The target was a BolA family protein from an unclassified Congregibacter.

Target sequence (residues cited without a prefix): MDAKTVEGMVSDALEGATVNVEGSGANYDITVVSEVFADMRPVRKQQTVYATINEAIASGSIHAVNIRTFTPAEWEEQSA

Starting antibody Fv (heavy chain H: and light chain L:, each numbered sequentially): VH: QVQLLESGAVLARPGTSVKISCKASGFTFGLRSMHWVKQRPGQGLEWIGGNNPRINKTMYDPKFQGRVTITADTSTSTVFMELSSLRSEDTAVYYCARISIVAGHYWGQGTLVTVSS VL: DIQMTQSPSSLSASVGDRVTITCKASQDILFVLSWYQQKPEKAPKSLIYYADRLADGVPSRFSGSGSGTDYTLTISSLQPEDFATYYCLQYLSTPWTFGGGTKVEIK

The predicted pose of the binder on its target:
């Protein structure tokens, strides 16, 4: 599955989010910037993104993912 | 503001087909999944299927397989559902819905399809 | 397929009562559960999405909670306009499945 298809799955489910997906073959690095994460516990942030691709992982179309989540404020701090 | 406007009620004969529509406004249609839900008179809600235009993927409940076709026209912001080989148990209200993990859900007003011999 | 068991199927309550409705999934649904209100001959109305997020325009007396397989809709003080049928939906895994519904009636 190409990285743009994975990006489309995540973006469809996470309205208003900035989504970047890198990787090839079976392994992807997924970065999501969204205000939705502001009031979540860390594990729920991961689960939110995982849910967008849950069926692709279950079917074997995606083998492994590394997920990074940020609010817009956290993202700006990372860039500084 | 998100609005979903469905096509009008349909009266059909058994064995024929019906195609109903749902026009969306207030969000970018080609970037959001749209879904169809059936409700028979006096019964609960039943998911039929949906279309994800970002990845050009359509999903169906196996109970409707072979009889339902969901399509989308991004130029008119419209999603369609065609149901073929109509039976009396297909008499129902059919809702379109936008369902999302991180945003509120929106429903069309419903389309009554009546199948009578 | 994920089965959703919604309880109770009906209940009688008075204005001002605290009402709880539960949905139990046959497997973990990762908070990907929503609640809808439906009045006769009307489309469903979104109340709660993603287990505990209040939809726009929905009064704060409605709340959602839960995790894993067990989820709850709570109405803290029932109002006359809240007499309706309520449904949950898991939308993690296709086919998506609704609970059987809970009819809330006037006592």
């Amino acid at each position: 599955m190409d990285a743009k298809t994975v990006e489309g799955m995540v973006s469809d489910a996470l309205e208003g989010a900035t989504v970047n997906v890198e990787g090839s073959g079976a392994n992807y690095d997924i970065t999501v910037v969204s205000e939705v994460f502001a009031d979540m516990r860390p594990v729920r942030k991961q689960q939110t993104v995982y849910a967008t691709i849950n069926e692709a992982i279950a079917s074997g179309s995606i083998h492994a993912v590394n997920i990074r989540t940020f609010t817009p404020a956290e993202w700006e701090e990372q860039s500084a | 503001q998100v609005q979903l406007l469905e096509s009008g009620a349909v009266l059909a004969r058994p064995g024929t087909s019906v195609k109903i529509s749902c026009k969306a406004s207030g969000f970018t249609f080609g970037l959001r999944s749209m879904h169809w839900v059936k409700q028979r008179p006096g019964q609960g809600l039943e998911w039929i299927g949906g279309n994800n235009p970002r990845i050009n993927k359509t999903m169906y409940d196996p109970k409707f397989q072979g009889r339902v076709t969901i399509t989308a026209d991004t130029s008119t912001s419209t999603v369609f559902m065609e149901l073929s080989s109509l039976r009396s148990e297909d008499t129902a209200v059919y809702y379109c819905a936008r369902i999302s993990i991180v945003a509120g859900h929106y429903w069309g007003q419903g389309t009554l399809v009546t199948v009578s011999s | 397929d994920i089965q959703m068991t919604q309880s109770p199927s009906s209940l009688s309550a008075s204005v001002g009562d605290r009402v709880t409705i539960t949905c139990k999934a046959s497997q973990d649904i990762l908070f990907v559960l929503s609640w809808y209100q439906q009045k006769p001959e009307k489309a469903p109305k979104s109340l709660i999405y993603y287990a505990d997020r209040l939809a726009d325009g929905v009064p704060s007396r409605f709340s959602g909670s839960g995790s894993g397989t067990d989820y709850t809709l709570t109405i803290s003080s029932l109002q006359p306009e809240d007499f309706a049928t309520y449904y949950c939906l898991q939308y993690l895994s296709t086919p998506w499945t609704f609970g059987g519904g809970t009819k809330v009636e006037i006592k």

All structures and changes in binding described here were computed, and none was checked by experiment.

## Mutant 1: H:I101A

H:I101, in CDR-H3, rested against the helical residues A13, A51 and T52. Shortening it to alanine was predicted to be severely damaging, and the starting design was kept. The mutant could not be placed reliably on the target. A methyl group was probably too small to fill the space between these residues.

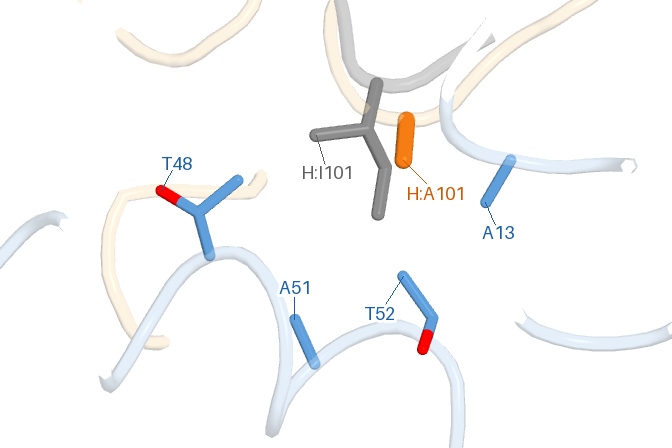
H:I101A overlaid on the earlier design's pose near A13, A51 and T52, with the old side chain gray, the new one orange and target residues blue. Only one of the repeated predictions is pictured each time, with dashes for its possible hydrogen bonds; the description keeps to bonds found in a majority of the models.

## Mutant 2: H:I101L

The same isoleucine, lying against A13, A51 and T52, became leucine. This mutant scored above the starting design and became the best design so far. Leucine kept A13 and A51 but let go of T52. At D12, hydrogen bonds from H:S33 gave way to one from H:N52 and a salt bridge from H:R54. The site seemed to need aliphatic bulk, and branching farther from the backbone may have seated the loop better.

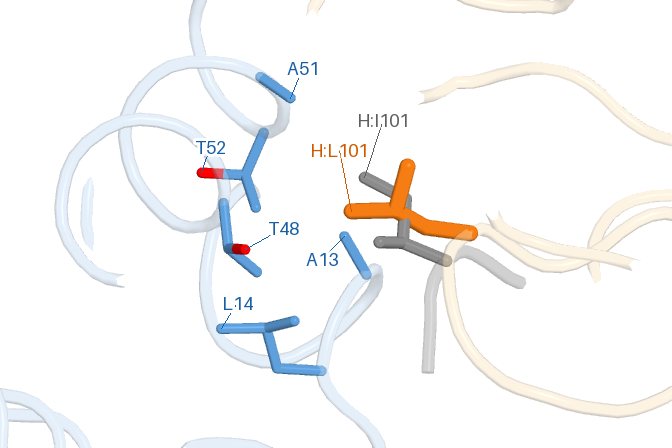
H:I101L with A13, L14, T48, A51 and T52.

## Mutant 3: H:I55R and H:V102P

H:I55 in CDR-H2 lay against G8, and H:V102 in CDR-H3 against L14 and V36. Changing them to arginine and proline was predicted to weaken binding, and neither was kept. The arginine added a salt bridge to D12 and the proline added contact with E15, but H:L101 came away from A13 and A51. Proline may have constrained the loop and displaced its neighbour, although the substitutions were not tested separately.

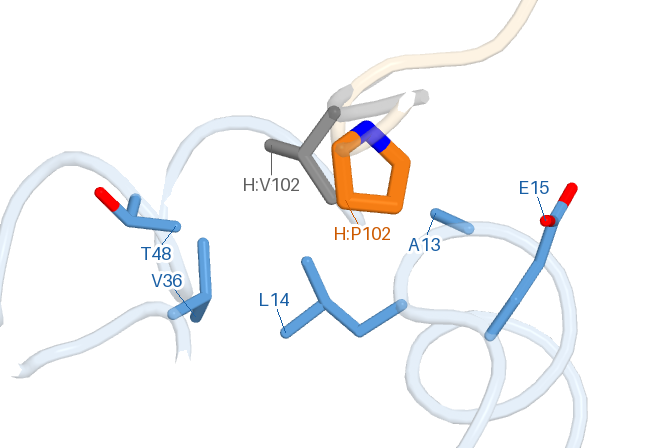
H:V102P with L14, E15 and V36.

## Mutant 4: L:V32A

L:V32 in CDR-L1 only grazed A51. Trimming it to alanine was predicted to be advantageous, and the substitution joined H:I101L in the best design so far. Alanine made no lasting contact itself, but the adjacent L:F31 now reached Q47. The smaller side chain probably let the loop settle closer to the helix.

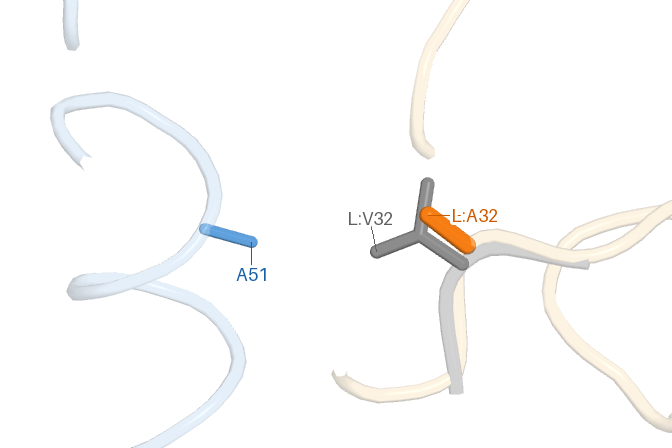
L:V32A beside A51.

## Mutant 5: L:L30Y and L:Y50F

L:L30 in CDR-L1 covered Q47, Y50 and A51. L:Y50 in CDR-L2 lay against R44 and T48, with a backbone hydrogen bond to R44 and another hydrogen bond to T48. The double mutant scored below the best design so far and was dropped. L:Y30 touched the same residues as the leucine, while L:F50 retained everything except the bond to T48. The missing hydroxyl was a plausible cause, though a cost from the larger residue at L:30 could not be excluded.

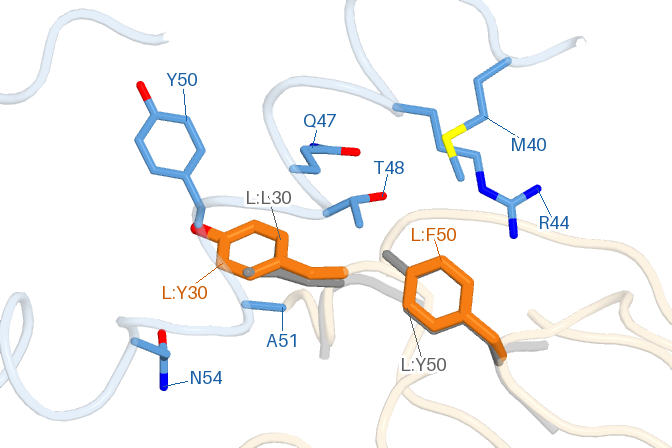
L:Y50F and L:L30Y with R44, Q47, T48, Y50 and A51.

## Mutant 6: H:K57R and L:F31V

H:K57 in CDR-H2 formed a salt bridge with E55, and L:F31 leaned on R44 and Q47. Arginine and valine in their places were predicted to weaken binding greatly and were discarded. Neither held on to the target, and L:L30 lost Q47. Valine presumably lacked the reach and flat face that let phenylalanine cover those long side chains, but the blame could not be divided.

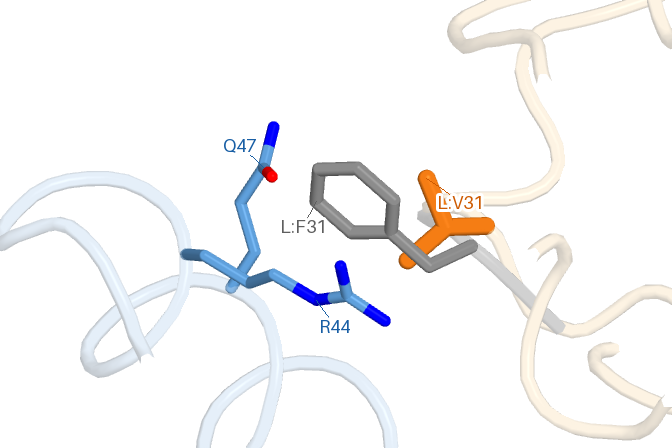
L:F31V with R44 and Q47.

## Mutant 7: H:S100T

H:S100 in CDR-H3 had no persistent partner on the target. Threonine was predicted to be tolerated, scoring about level with the best design so far, which stayed unchanged. It brushed D12 and A13. H:R32 exchanged its E15 salt bridge for hydrogen bonds to the backbone of S11 and D12, H:F29 reached G16, and H:N52 and H:R54 lost their bonds to D12. Gains and losses apparently cancelled.

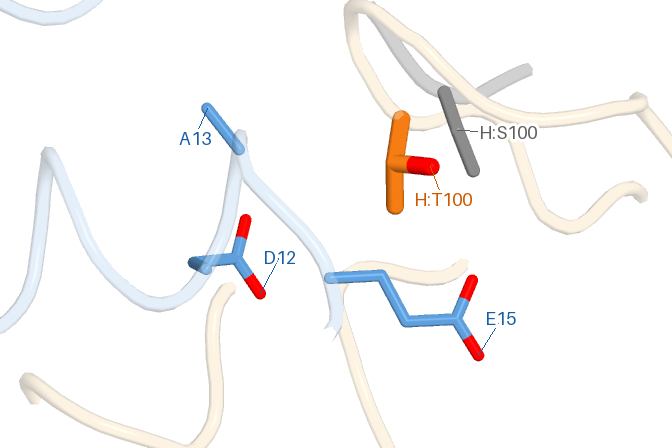
H:S100T with D12, A13 and E15.

## Mutant 8: H:G30S

H:G30 in CDR-H1 did not engage the target. With serine there, the mutant scored below the best design so far and was set aside. Serine also found no partner, yet the salt bridges from H:R54 to D12 and H:K57 to E55 disappeared. The effect looked indirect, perhaps because glycine allowed a backbone shape that serine disfavors.

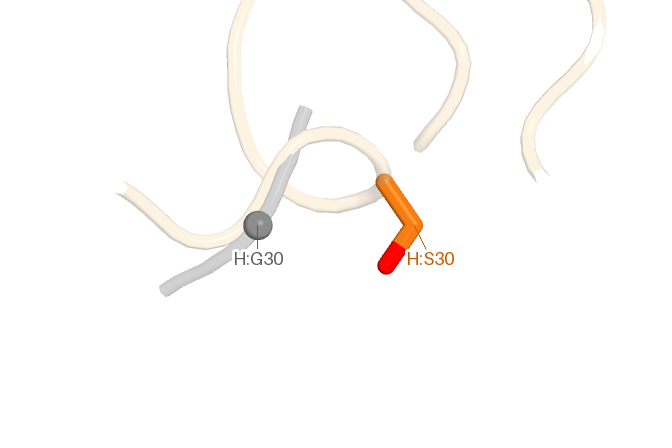
H:G30S with the old binder overlaid on the new pose and no target residue near enough to draw.

## Mutant 9: L:Y50W

L:Y50, lying along R44 and T48 and hydrogen-bonded to both, was enlarged to tryptophan. The substitution was predicted to be highly damaging and was rejected. The backbone bond to R44 survived, but the ring left R44 for A51 and the hydrogen bond to T48 was lost. As with phenylalanine, the hydroxyl was missing, and the larger ring probably fitted poorly as well.

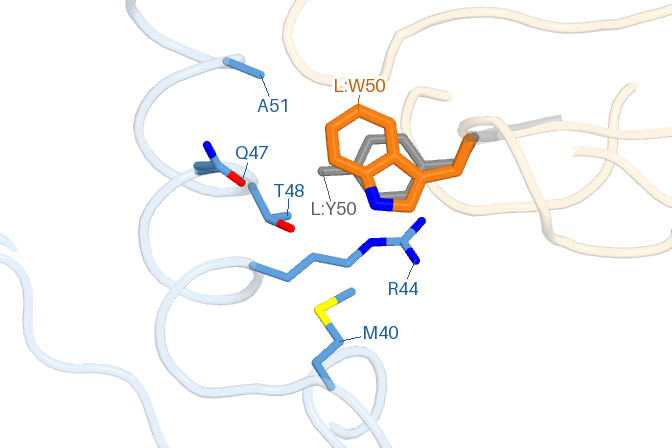
L:Y50W with R44, T48 and A51.

## Mutant 10: H:R32M

H:R32 in CDR-H1 made a salt bridge with E15, in a target loop. The methionine mutant scored far below the best design so far and went no further. Methionine made no stable contact, and H:K57 lost E55. An uncharged chain likely had little to offer this acidic patch. The salt bridge alone could not explain the drop, since mutant 7 had lost it without penalty while its arginine found other partners.

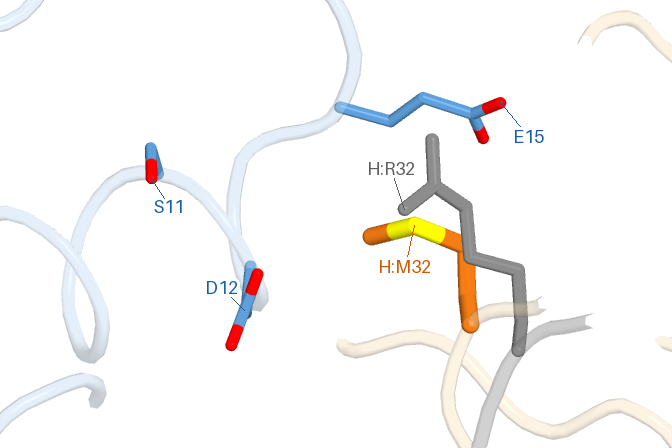
H:R32M with S11, D12 and E15.

## Mutant 11: L:D28L

L:D28 in CDR-L1 made glancing contact with Q47. Leucine was predicted to weaken binding, so aspartate stayed. The new side chain did not engage the target and nothing else shifted notably, leaving the result largely unexplained by the contacts.

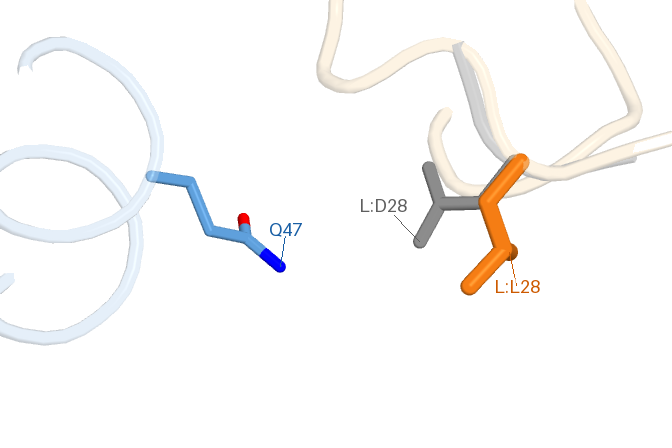
L:D28L near Q47.

## Mutant 12: L:F31W and L:S93Y

L:F31 lay against R44 and Q47, while L:S93 in CDR-L3 just reached E55. Enlarging both was predicted to be strongly damaging, and the pair was abandoned. Tryptophan kept the same partners, and tyrosine only skimmed N54 and E55. On the heavy chain, H:R32 and H:R54 lost their salt bridges, while H:R32 and H:S33 gained hydrogen bonds. The added bulk may have shifted the whole Fv.

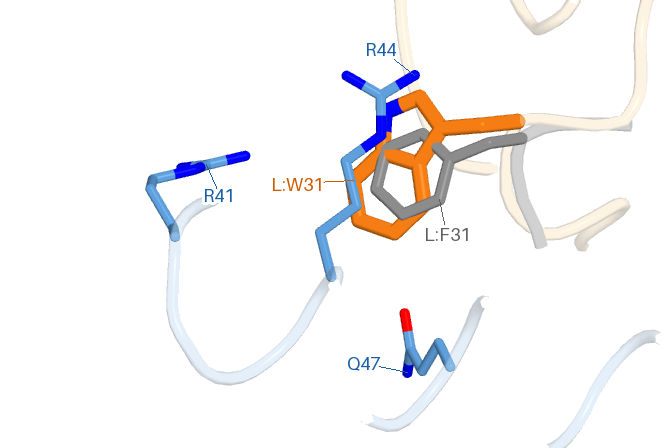
L:F31W with R41, R44 and Q47.

## Mutant 13: H:R54I and L:A51L

H:R54 in CDR-H2 hydrogen-bonded to S11 and formed a salt bridge with D12, whereas L:A51 in CDR-L2 scarcely met R44. This mutant scored below the best design so far and was not retained. Isoleucine lay against G8, S11 and D12 without polar bonds, and leucine remained marginal at R44. Removing a positive charge beside D12 was a likely cost, though it was not tested alone.

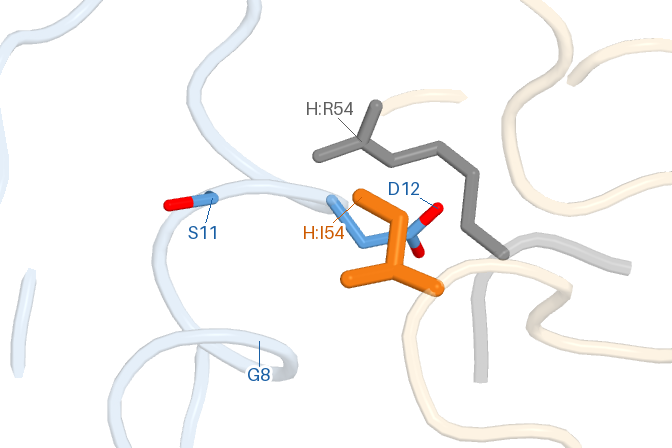
H:R54I with G8, S11 and D12.

## Mutant 14: H:F29Y and L:L92I

H:F29 in CDR-H1 lightly touched E15, and L:L92 in CDR-L3 sat against A51 and N54. Together these conservative substitutions were predicted to be damaging, and neither was adopted. Tyrosine settled onto E15 and G16 and isoleucine kept the leucine's partners, but the salt bridges of H:R32, H:R54 and H:K57 were lost. The extra packing apparently did not make up for the rearrangement.

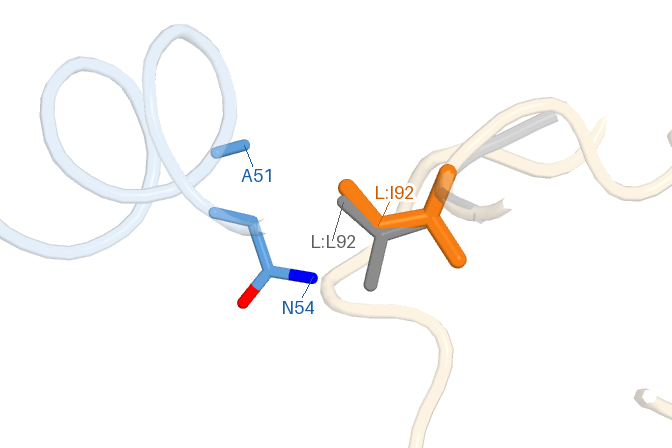
L:L92I with A51 and N54.

## Mutant 15: L:R53G and L:L92K

L:R53 in CDR-L2 hydrogen-bonded to the backbone of V36, although it lay near the like charge of R44. L:L92 covered A51 and N54. Glycine and lysine at these positions were predicted to weaken binding sharply and were rejected. No dependable model of the complex emerged. Losing the hydrogen bond, placing a charge against the nonpolar A51, or both could have outweighed any relief of repulsion.

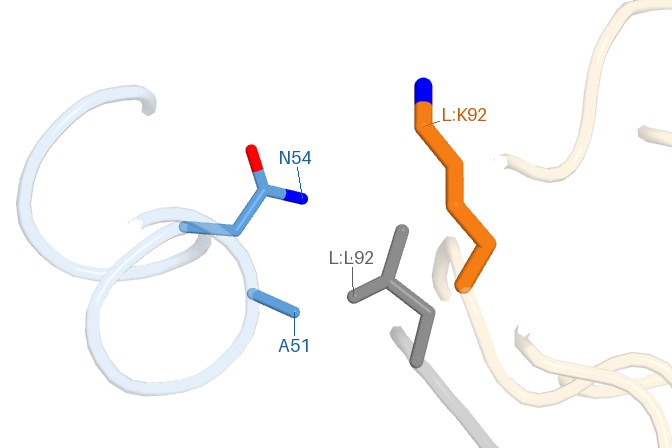
L:L92K with A51 and N54.

## Mutant 16: L:F31Y and L:Y50W

L:F31 and L:Y50 both rested on R44, with the first also touching Q47 and the second bonded to T48. The mutant scored far below the best design so far, which was kept. L:Y31 lost Q47, and tryptophan again moved toward A51 and gave up the T48 hydrogen bond. L:Y50W had been very costly alone, so little could be inferred about L:F31Y.

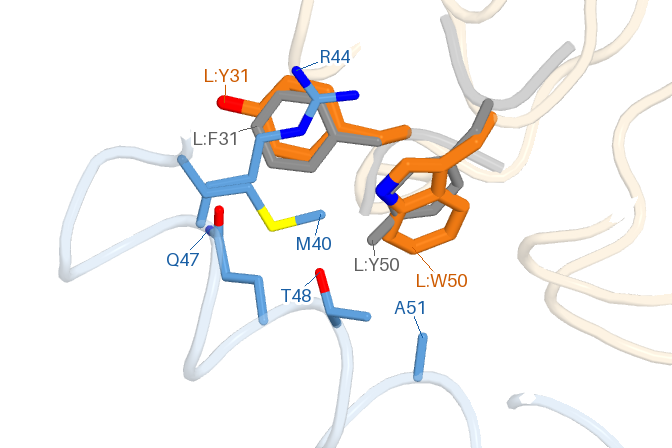
L:Y50W and L:F31Y with R44, Q47, T48 and A51.

## Mutant 17: L:F31S and L:L92T

Small polar residues replaced L:F31, which covered R44 and Q47, and L:L92, which covered A51 and N54. The combination was predicted to be very damaging and was dropped. Serine retained only a faint contact with Q47, and threonine with N54. Both were probably too short to bury the helix surface.

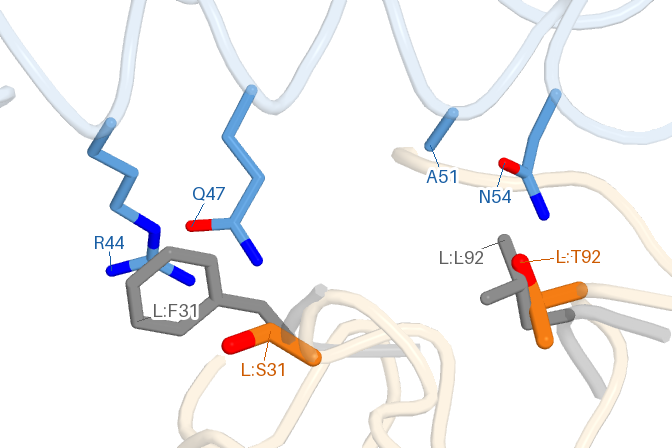
L:L92T and L:F31S with R44, Q47, A51 and N54.

## Mutant 18: H:N52K and H:K57L

In CDR-H2, H:N52 hydrogen-bonded to D12 and H:K57 paired with E55. Substituting lysine and leucine was predicted to strengthen binding, and both were carried forward. The lysine only grazed D12, and the leucine had no lasting partner. H:F29 gained G16 and H:S100 bonded to E15, while H:R32 lost its salt bridge and H:L101 lost A13. A positive charge near D12 may have helped, but the contacts did not clearly explain the gain or assign it to either substitution.

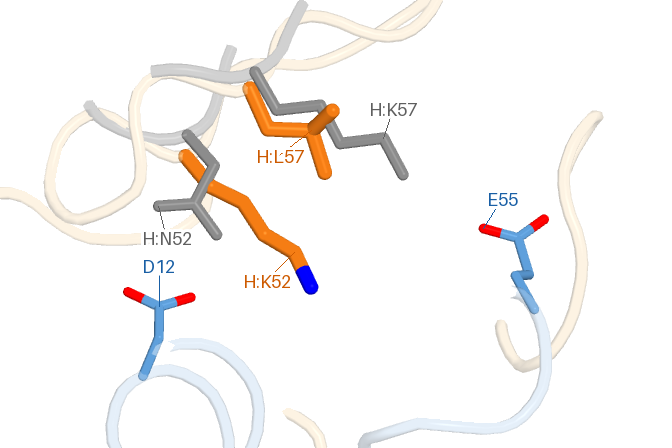
H:N52K and H:K57L with D12 and E55.

## The resulting design

The best design overall carried H:N52K, H:K57L, H:I101L and L:V32A. It scored far above the starting design, and its interface was modelled with confidence.

Final sequence: VH: QVQLLESGAVLARPGTSVKISCKASGFTFGLRSMHWVKQRPGQGLEWIGGNKPRINLTMYDPKFQGRVTITADTSTSTVFMELSSLRSEDTAVYYCARISLVAGHYWGQGTLVTVSS VL: DIQMTQSPSSLSASVGDRVTITCKASQDILFALSWYQQKPEKAPKSLIYYADRLADGVPSRFSGSGSGTDYTLTISSLQPEDFATYYCLQYLSTPWTFGGGTKVEIK

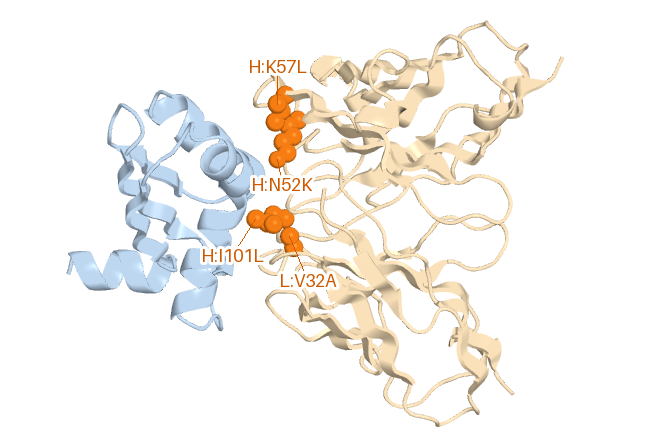
The final complex, with the target pale blue, the binder pale orange and the side chains that differ from the start as orange spheres.

## What the predictions favor

In the centre, the predictions favored a sizeable aliphatic residue at H:101 against A51, with leucine above isoleucine and alanine far behind. H:V102 covered L14 and V36 beside it.

Along the helix from R44 to E55, they favored tyrosine at L:50, whose ring lay on R44 and which hydrogen-bonded to T48. They also favored a small residue at L:32. Every mutant that altered L:F31 or L:L92 scored lower, though always with a second substitution, so these are best kept as phenylalanine and leucine. L:D52 paired with R44, L:R53 bonded to the V36 backbone and L:T94 bonded to E55, but none of these was tested alone.

Around the acidic D12 and E15, the models favored basic residues: H:R32 against E15, with H:R54 and H:R98 forming salt bridges to D12 and E15 respectively. Individual salt bridges were not all needed, as the final design did without those of H:R32 and H:K57.

The predictions argued against shrinking H:101, putting tryptophan at L:50 or putting methionine at H:32. They also disfavored replacing H:G30 with serine or L:D28 with leucine, although those positions made little or no contact with the target.